A cysteine in a surface loop, flanked by a leucine and a histidine, was the landmark of this site on an IrrE N-terminal-like domain-containing protein from Pseudomonadaceae. The starting design, a 78-residue minibinder, lay against that loop and the neighboring target surface with its second and fourth helices. All structures and binding effects here were computed rather than measured, and may be mistaken.

Target sequence: MTTPNEANHYDMRGHRVPAMSPSEIDFIAGRICKIFKLSRQSFSVQKIGTFINDLEENGIFIDCIDNDEWMMEDIARAMVDPQKGFIYMPEWMYEKLNRSDPEAVRIFLHELGHIFLCHRAMLHFSDTKGVLEEDSEWQADEFADSIIRKLKLRAPGAQLELKYF

Starting design: MEDRKEKIKELFEDLYDDEEDESYDLLRELLILLKKANGEEFTEEIIEELFEIAEEIYEVNGNEQLYKLIRIILKIFE

Predicted starting complex, target first:
């Protein structure tokens, strides 16, 4: 049964959070770029380590998990604990990030979005139907895409999305 | 203007007394309030006052991660 209103009844990919518009997320992303003095070069092979160090000085850490200990390979390529400022990723993903792989960069920015947008699990907000702008996963995607657009980073292509393994 | 400034100060005071998990809920609400006040209701002076309050909270509870997150949120609107 399908109506025009059912096209607006969005099944949440993440947990439900207070809504944010694309322009509100774009503002926050732009401020983060200014705070960390980010440019396209910041994500180059030569400079990504400097950005990671700047994040550590601000309490945000990447915890690199051995490939054989990463039990989430079919489910997730990275995870975040926004309350503690930790981004978890397997060694192969971290290596791709350090090589400035466009998909690894986008995944990294997505996890940073959860931190800078102050996301956490809100079990009391579970709903099978909601609005796109209340979806924490959509907000983190929009945060990542806002930075990619602002800095003119290479966006992941369809071929890049198909084969990481 | 003073209503939103006062609400933000109340949120900081609540962080003074809250457990860690509730403090992250308050950070999310702080971000929402600062977003709504963006550029129209807060001066650099008010933001500087909020940085001072965040430092006082850190001196009481010692939670460095919370302090750093609060500082990043405040810098977004600085």
């Amino acid at each position: 049964m399908t109506t025009p209103n059912e096209a607006n009844h969005y099944d949440m990919r993440g947990h439900r959070v207070p809504a944010m518009s694309p322009s509100e997320i774009d503002f926050i992303a732009g401020r983060i770029c200014k705070i960390f003095k980010l440019s396209r070069q910041s994500f180059s092979v030569q400079k990504i380590g400097t950005f990671i160090n700047d994040l550590e000085e601000n309490g945000i850490f990447i915890d690199c998990i051995d490939n054989d200990e990463w039990m989430m390979e079919d489910i997730a390529r990275a995870m975040v604990d926004p309350q503690k400022g930790f981004i978890y990723m397997p060694e192969w993903m971290y290596e791709k990030l350090n090589r400035s792989d466009p998909e690894a960069v986008r995944i990294f920015l997505h996890e940073l979005g959860h931190i800078f947008l102050c996301h956490r699990a809100m079990l009391h907000f579970s709903d099978t139907k909601g609005v796109l702008e209340e979806d924490s996963e959509w907000q983190a995607d929009e945060f990542a895409d806002s930075i990619i657009r602002k800095l003119k980073l290479r966006a992941p292509g369809a071929q890049l999305e198909l084969k990481y393994f | 203007m003073e209503d939103r400034k006062e609400k933000i100060k109340e949120l900081f005071e609540d962080l003074y007394d809250d457990e860690e998990d509730e403090s992250y809920d308050l950070l999310r609400e702080l971000l929402i309030l600062l977003k709504k006040a963006n550029g129209e209701e807060f001066t650099e002076e008010i933001i500087e006052e909020l940085f001072e309050i965040a430092e006082e909270i850190y001196e009481v509870n010692g939670n460095e991660q919370l302090y750093k997150l609060i500082r990043i949120i405040l810098k977004i609107f600085e």

The first mutant carried Q65M and E78D. Binder Gln65, in helix 4, had hydrogen-bonded to the backbone of target Gly59 and Lys84, and the backbone of the terminal Glu78 to target Arg31. With these in place, predicted binding was weaker than for the starting design, which remained the working design. Asp78 kept its bond, but Met65 merely rested on target Gly85. Losing an amide that paired with the target's backbone was the likely cost.

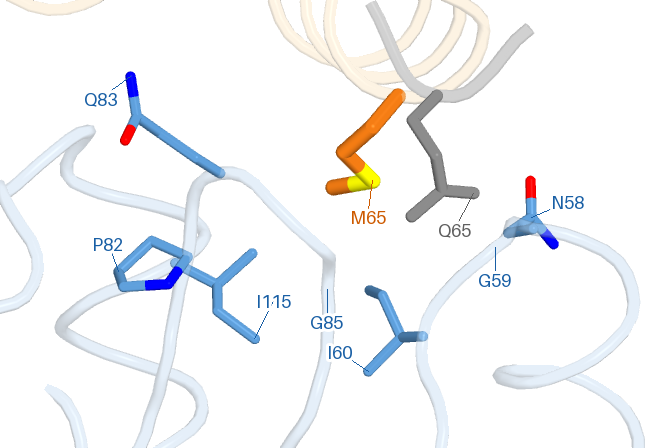
Q65M near target Gly59, Gln83 and Gly85, with the old side chain gray, the new one orange and target residues blue. Dashes in these pictures mark polar contacts in a single prediction; the discussion ignores those that don't recur across predictions.

Next came D25E, R28K, I76G and E78R. In helix 2, binder Asp25 had formed a salt bridge with target Arg120, and Arg28 had lain against target Pro18 and Cys118. Binder Ile76 had nestled among target Ile28, Arg31 and Ile32, with its backbone, like that of Glu78, bonded to Arg31. The computed call was that binding fell sharply. No reliable pose emerged. Glycine would strip away the packing at 76, but any of the substitutions could have contributed.

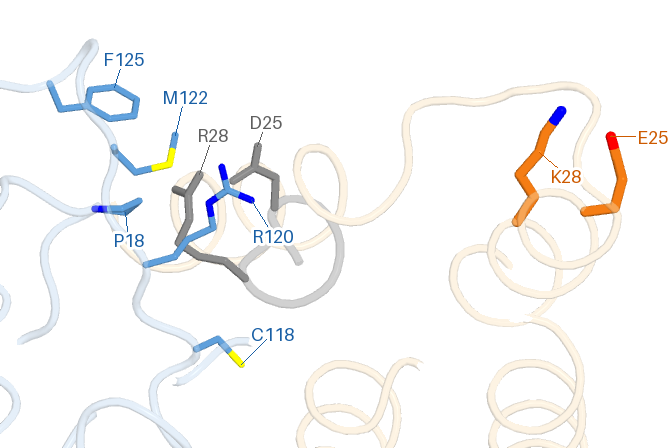
R28K and D25E laid onto the earlier pose, near target Pro18, Cys118 and Arg120.

E20I and K75Y replaced binder Glu20, which grazed target Lys84, and Lys75, which leaned on target Ile35 and bonded to Arg31 through its backbone. This mutant was a comparable predicted hit and was not kept. Ile20 found no stable partner, while Tyr75 reproduced the lysine's contacts, which apparently needed no positive charge.

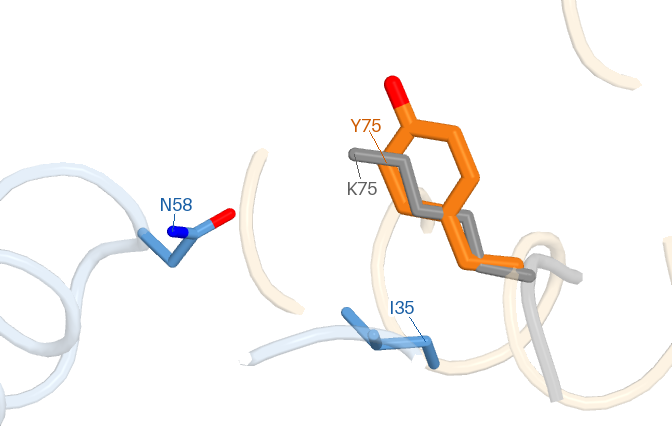
K75Y beside target Ile35 and Asn58.

Y24S and I76Y altered binder Tyr24, which lay on target Gln83 and bonded to its backbone, and Ile76, in its niche by target Ile28 and Ile32. Carrying both, the binder was expected to attach far less firmly. Again the pose was unresolved. Tyrosine may have been too bulky for the niche, though the serine's share was unknown.

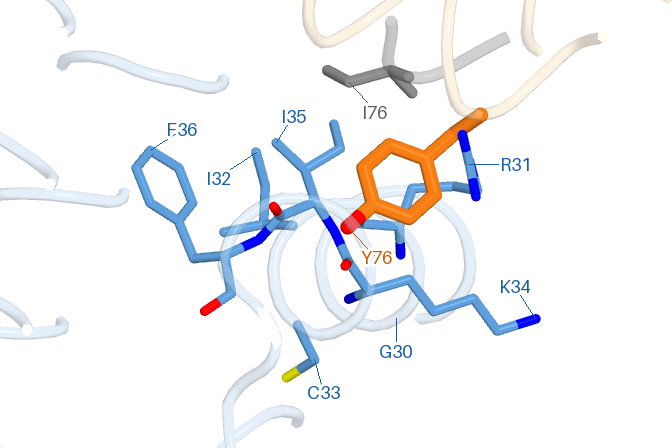
I76Y laid onto the earlier pose, among target Arg31, Ile32 and Ile35.

E20F and I32L changed binder Glu20, at the fringe by target Lys84, and binder Ile32, which sat on target Pro18. With this pair, modelled binding was stronger, and the mutant became the working design. Leu32 still sat on Pro18 and Phe20 had no lasting contact, so the contacts did not explain the gain. Leucine's greater preference for helices may have helped.

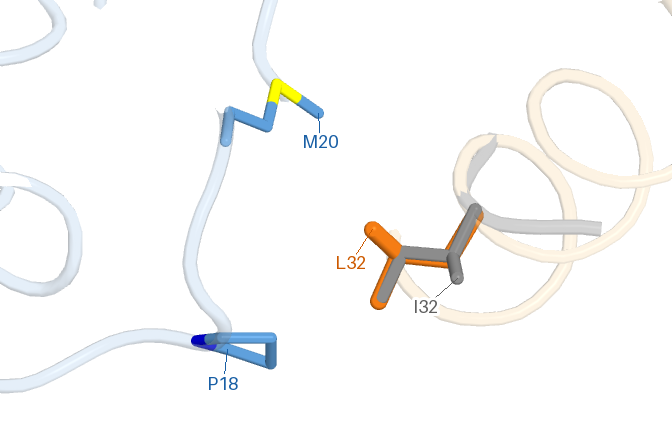
I32L next to target Pro18 and Met20.

D21T and Y24F followed. In the working design, binder Asp21 brushed target Gln83, while Tyr24 spread over target Pro82, Gln83 and Cys118 through Arg120 and bonded to the backbone of Ile115. The prediction was flat, and neither was adopted. Thr21 still brushed Gln83, and Phe24 retained only Pro82 and Gln83. The tyrosine's hydroxyl seemed dispensable, though new packing of binder Arg28 on target Pro18 and Leu32 on target Met20 may have compensated.

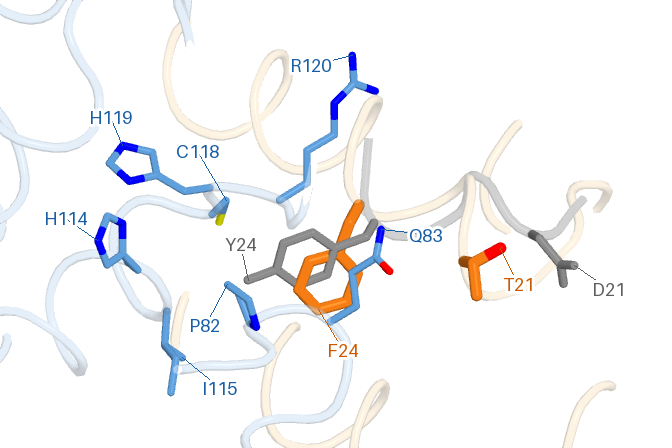
Y24F and D21T near target Pro82, Gln83 and Ile115.

Y24G removed that broadly touching side chain altogether, while K68N replaced binder Lys68, which lay on target Asn58 and bonded to the backbone of Glu57. The result was a comparable hit in the calculation, leaving the working design unchanged. Gly24 only skimmed target Gln83 and Cys118, and Asn68 kept just the Asn58 contact. For all its contacts, Tyr24 appeared to contribute little overall.

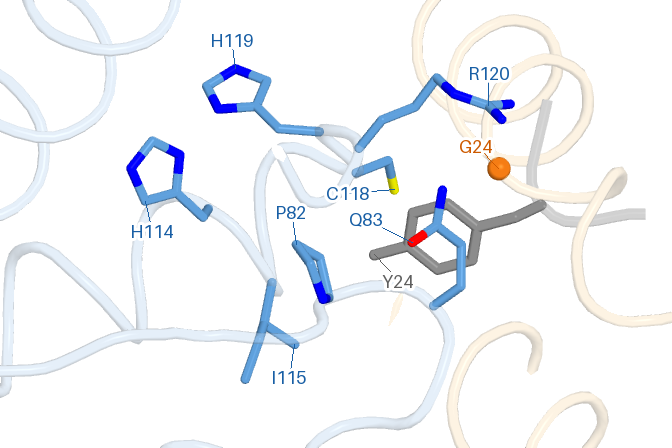
Y24G opposite target Pro82, Gln83 and Cys118.

L27F and L31M changed neighbors on helix 2. Binder Leu27 had touched target Cys118, and Leu31 had filled a hydrophobic patch of target Met20, Ile28, Leu117 and Cys118. This mutant was predicted to attach less firmly. The pose shifted, Phe27 lost contact, Met31 held only Cys118, and binder Arg28 lost hydrogen bonds to target Gln139 and the Pro18 backbone. The leucines probably seated the helix better.

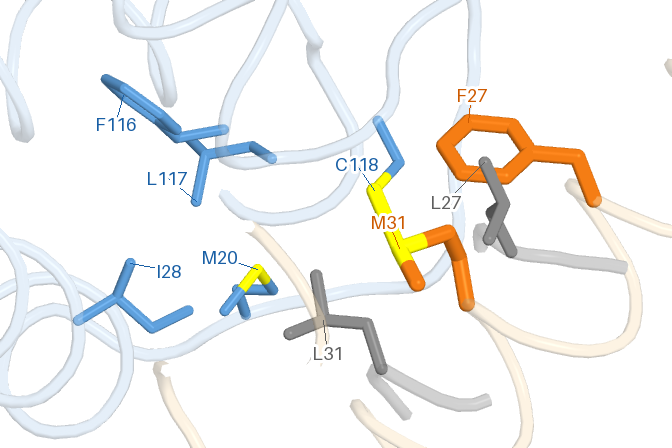
L31M and L27F by target Met20, Ile28, Leu117 and Cys118.

Another mutant combined L27A, K35E, K75R and I76V. Binder Leu27 had touched target Cys118, and Lys35 had lain on target Met20 and formed a salt bridge with Glu24. Lys75 and Ile76 had packed along the target helix bearing Arg31. With these substitutions, predicted binding was much weaker. The pose moved, Ala27 and Glu35 lost contact, and Val76 no longer reached target Ile32, while Arg75 behaved like lysine. Repulsion between Glu35 and target Glu24 plausibly compounded the lost packing.

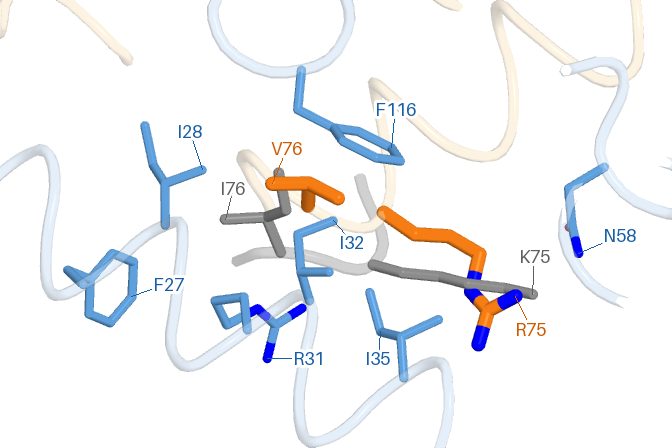
I76V and K75R against target Ile28, Arg31, Ile32 and Ile35.

I73L and I76V changed binder Ile73, which touched target Cys118, and Ile76, which reached target Ile28, Arg31 and Ile32. The computed call was that binding went down. Leu73 added target Phe116, but Val76 again fell short of Ile32, and binder Arg28 lost its bond to target Gln139. Valine, one carbon smaller, may have underfilled the niche.

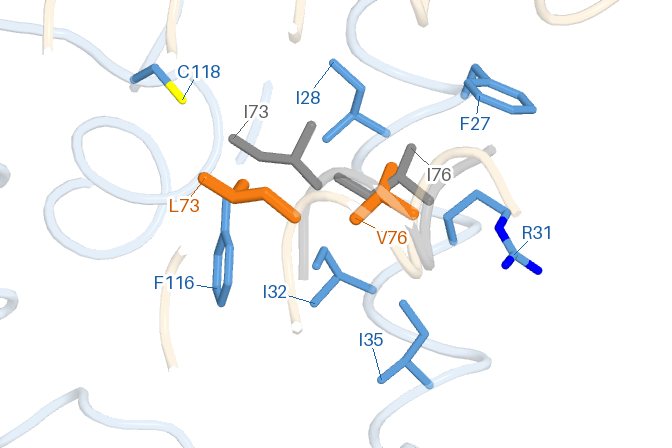
I76V and I73L near target Ile28, Ile32, Phe116 and Cys118.

L69F and E78Q replaced lightly engaged residues: binder Leu69 grazed target Pro82 and Ile115, and Glu78 now only grazed target Arg31. The mutant was a stronger predicted hit and became the working design. Phe69 settled against Ile115, while Gln78 stayed marginal. The larger ring probably filled hydrophobic space that leucine had left open, although it was not tested alone.

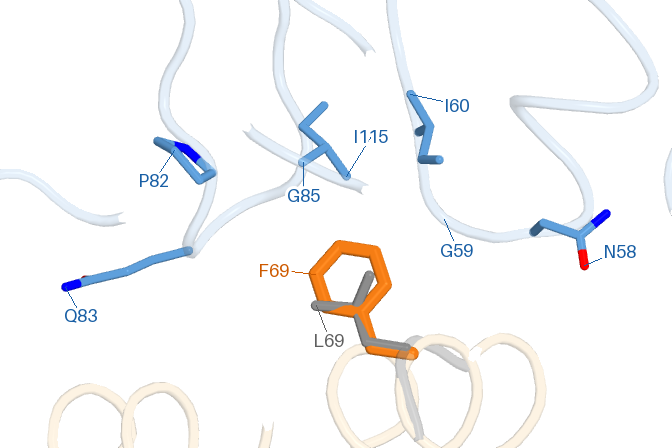
L69F among target Ile60, Pro82, Gly85 and Ile115.

I73F was then paired with I76V, changing the binder isoleucines against target Cys118 and in the Ile28 and Ile32 niche, respectively. Carrying these, the binder was expected to attach far less firmly, and no dependable pose was found. This was a steeper fall than with I73L and I76V, suggesting that a ring crowded position 73, although the working design also differed.

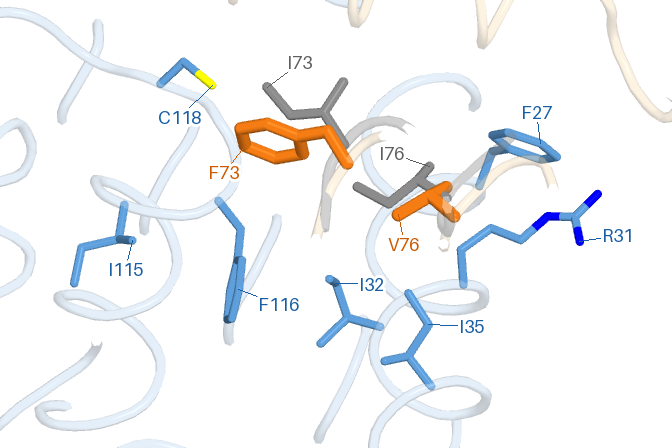
I76V and I73F near target Arg31, Ile32, Phe116 and Cys118.

D21T returned alongside Y24E. Binder Asp21 now hydrogen-bonded to target Gln83, and Tyr24 bonded to the backbone of target Pro82 and Ile115 while covering Pro82, Gln83, Cys118 and Arg120. With both in place, modelled binding was much weaker. Thr21 lost contact, and Glu24 touched only Gln83 and Arg120. Since threonine at 21 and glycine at 24 had each been tolerated in earlier mutants, suspicion fell on placing a negative charge near the target's backbone carbonyls.

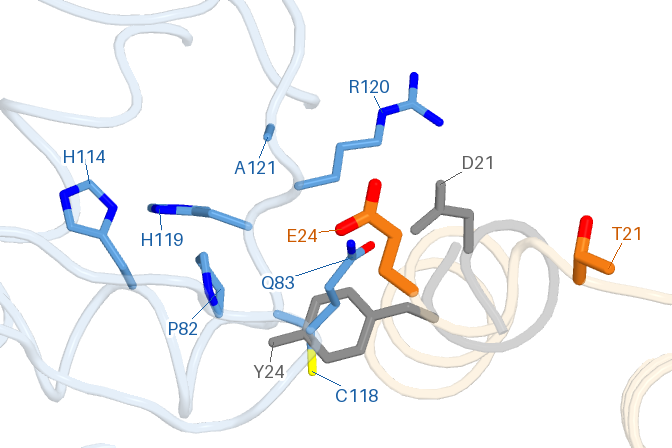
Y24E and D21T beside target Pro82, Gln83 and Arg120.

D21M, L27I, L31M and K75R came together. Binder Asp21 had bonded to target Gln83, Leu27 had skimmed target Cys118, Leu31 had covered target Met20, Ile28 and Leu117, and Lys75 had met target Arg31 and Ile35. The prediction was for reduced binding. Met21 bonded to Gln83 through backbone, Ile27 and Arg75 matched their predecessors, and Met31 kept the patch and added Cys118. The contacts offered no clear cause, though both mutants with the more flexible methionine at 31 had lost ground.

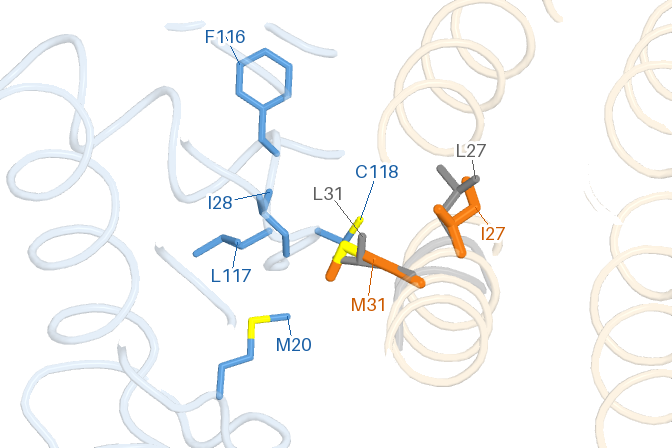
L31M and L27I facing target Met20, Ile28, Leu117 and Cys118.

Y24N and I72L changed binder Tyr24, between the target's Pro82 and Cys118 loops, and Ile72, which rested on target Phe116. This was a comparable predicted hit and was set aside. Asn24 touched target Gln83 and His119, bonding to the latter's backbone, and Leu72 reached target Phe36 as well as Phe116. Both positions seemed to accommodate these uncharged alternatives.

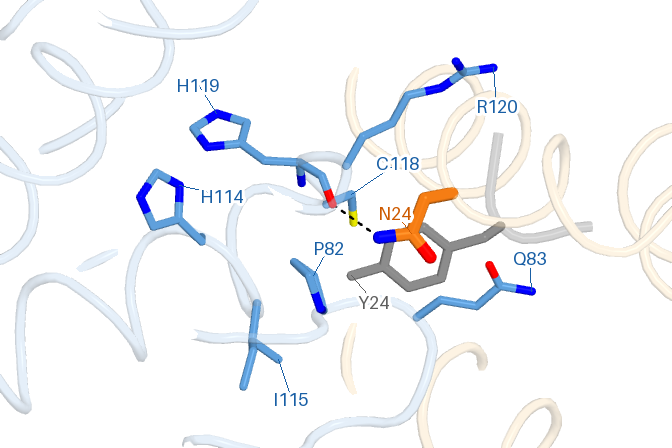
Y24N near target Gln83 and His119.

Y24G was tried again, now with K35L. Binder Tyr24 still spanned those loops, and Lys35 lay on target Glu24 and Phe27, by now without a salt bridge. The binder was predicted to attach more firmly, and this became the working design. Gly24 made little contact, while Leu35 packed against target Met20, Phe27 and Ile28, and binder Ile76 gained target Phe27. As the earlier Y24G mutant had been neutral, leucine's fit to this hydrophobic surface was the likelier cause.

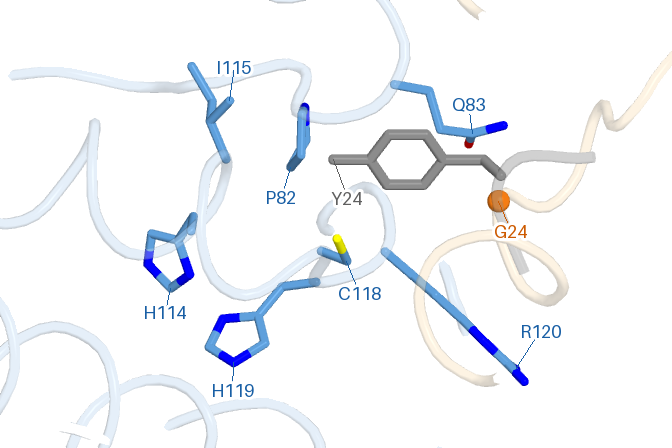
Y24G across from target Pro82, Gln83 and Cys118.

D18A, L33V, I46Y and K68F were introduced together. Of the binder residues replaced, only Lys68 had steadily touched the target, at Asn58 and the Glu57 backbone. With these in place, predicted binding was stronger, and all were carried forward. Phe68 gave up the hydrogen bond and lay across target Asn58 and Gly59, while binder Phe20 gained target Lys84. A flat ring may suit the surface exposed at a glycine, but the other substitutions, still out of contact, could have acted through the binder's fold.

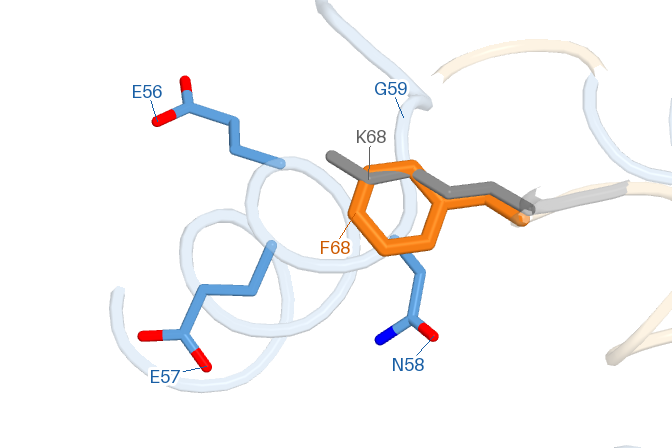
K68F over target Glu57, Asn58 and Gly59.

That mutant was the best overall, with a confidently modelled interface and far stronger predicted binding than the start. It had accumulated D18A, E20F, Y24G, I32L, L33V, K35L, I46Y, K68F, L69F and E78Q.

Final design: MEDRKEKIKELFEDLYDAEFDESGDLLRELLLVLLKANGEEFTEEYIEELFEIAEEIYEVNGNEQLYFFIRIILKIFQ

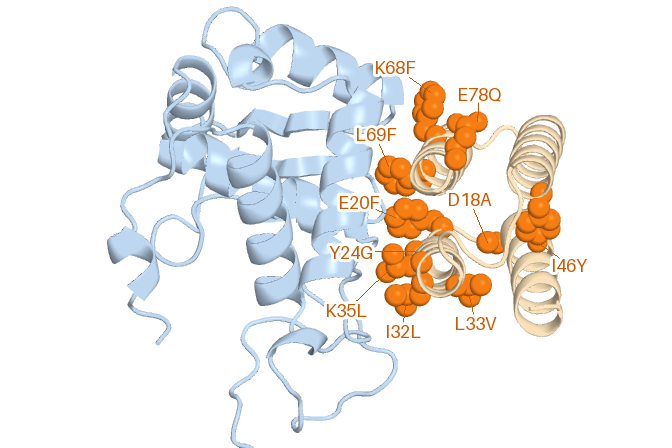
The whole final complex, with the target pale blue, the binder pale orange and side chains that differ from the start as orange spheres.

The predictions favored a fitted hydrophobic core, with the caution that no substitution was tested alone. On helix 2, that meant binder leucines at 31, 32 and 35 over target Pro18, Met20, Ile28 and Leu117. On helix 4, it meant Ile76 against target Ile28 and Ile32, Ile73 on Cys118, isoleucine or leucine at 72 on Phe116, and phenylalanines at 68 and 69 on Gly59 and Ile115, respectively. The best design also retained polar anchors: binder Gln65 to the target's Gly59 and Lys84 backbone, Asp25 to target Arg120, and Arg28 to target Gln139 and nearby backbone. Binder position 75 was permissive, and 24 needed no side chain. The predictions argued against resizing Ile76, a ring at 73, methionine at 31 or 65, and glutamate at 24 or 35.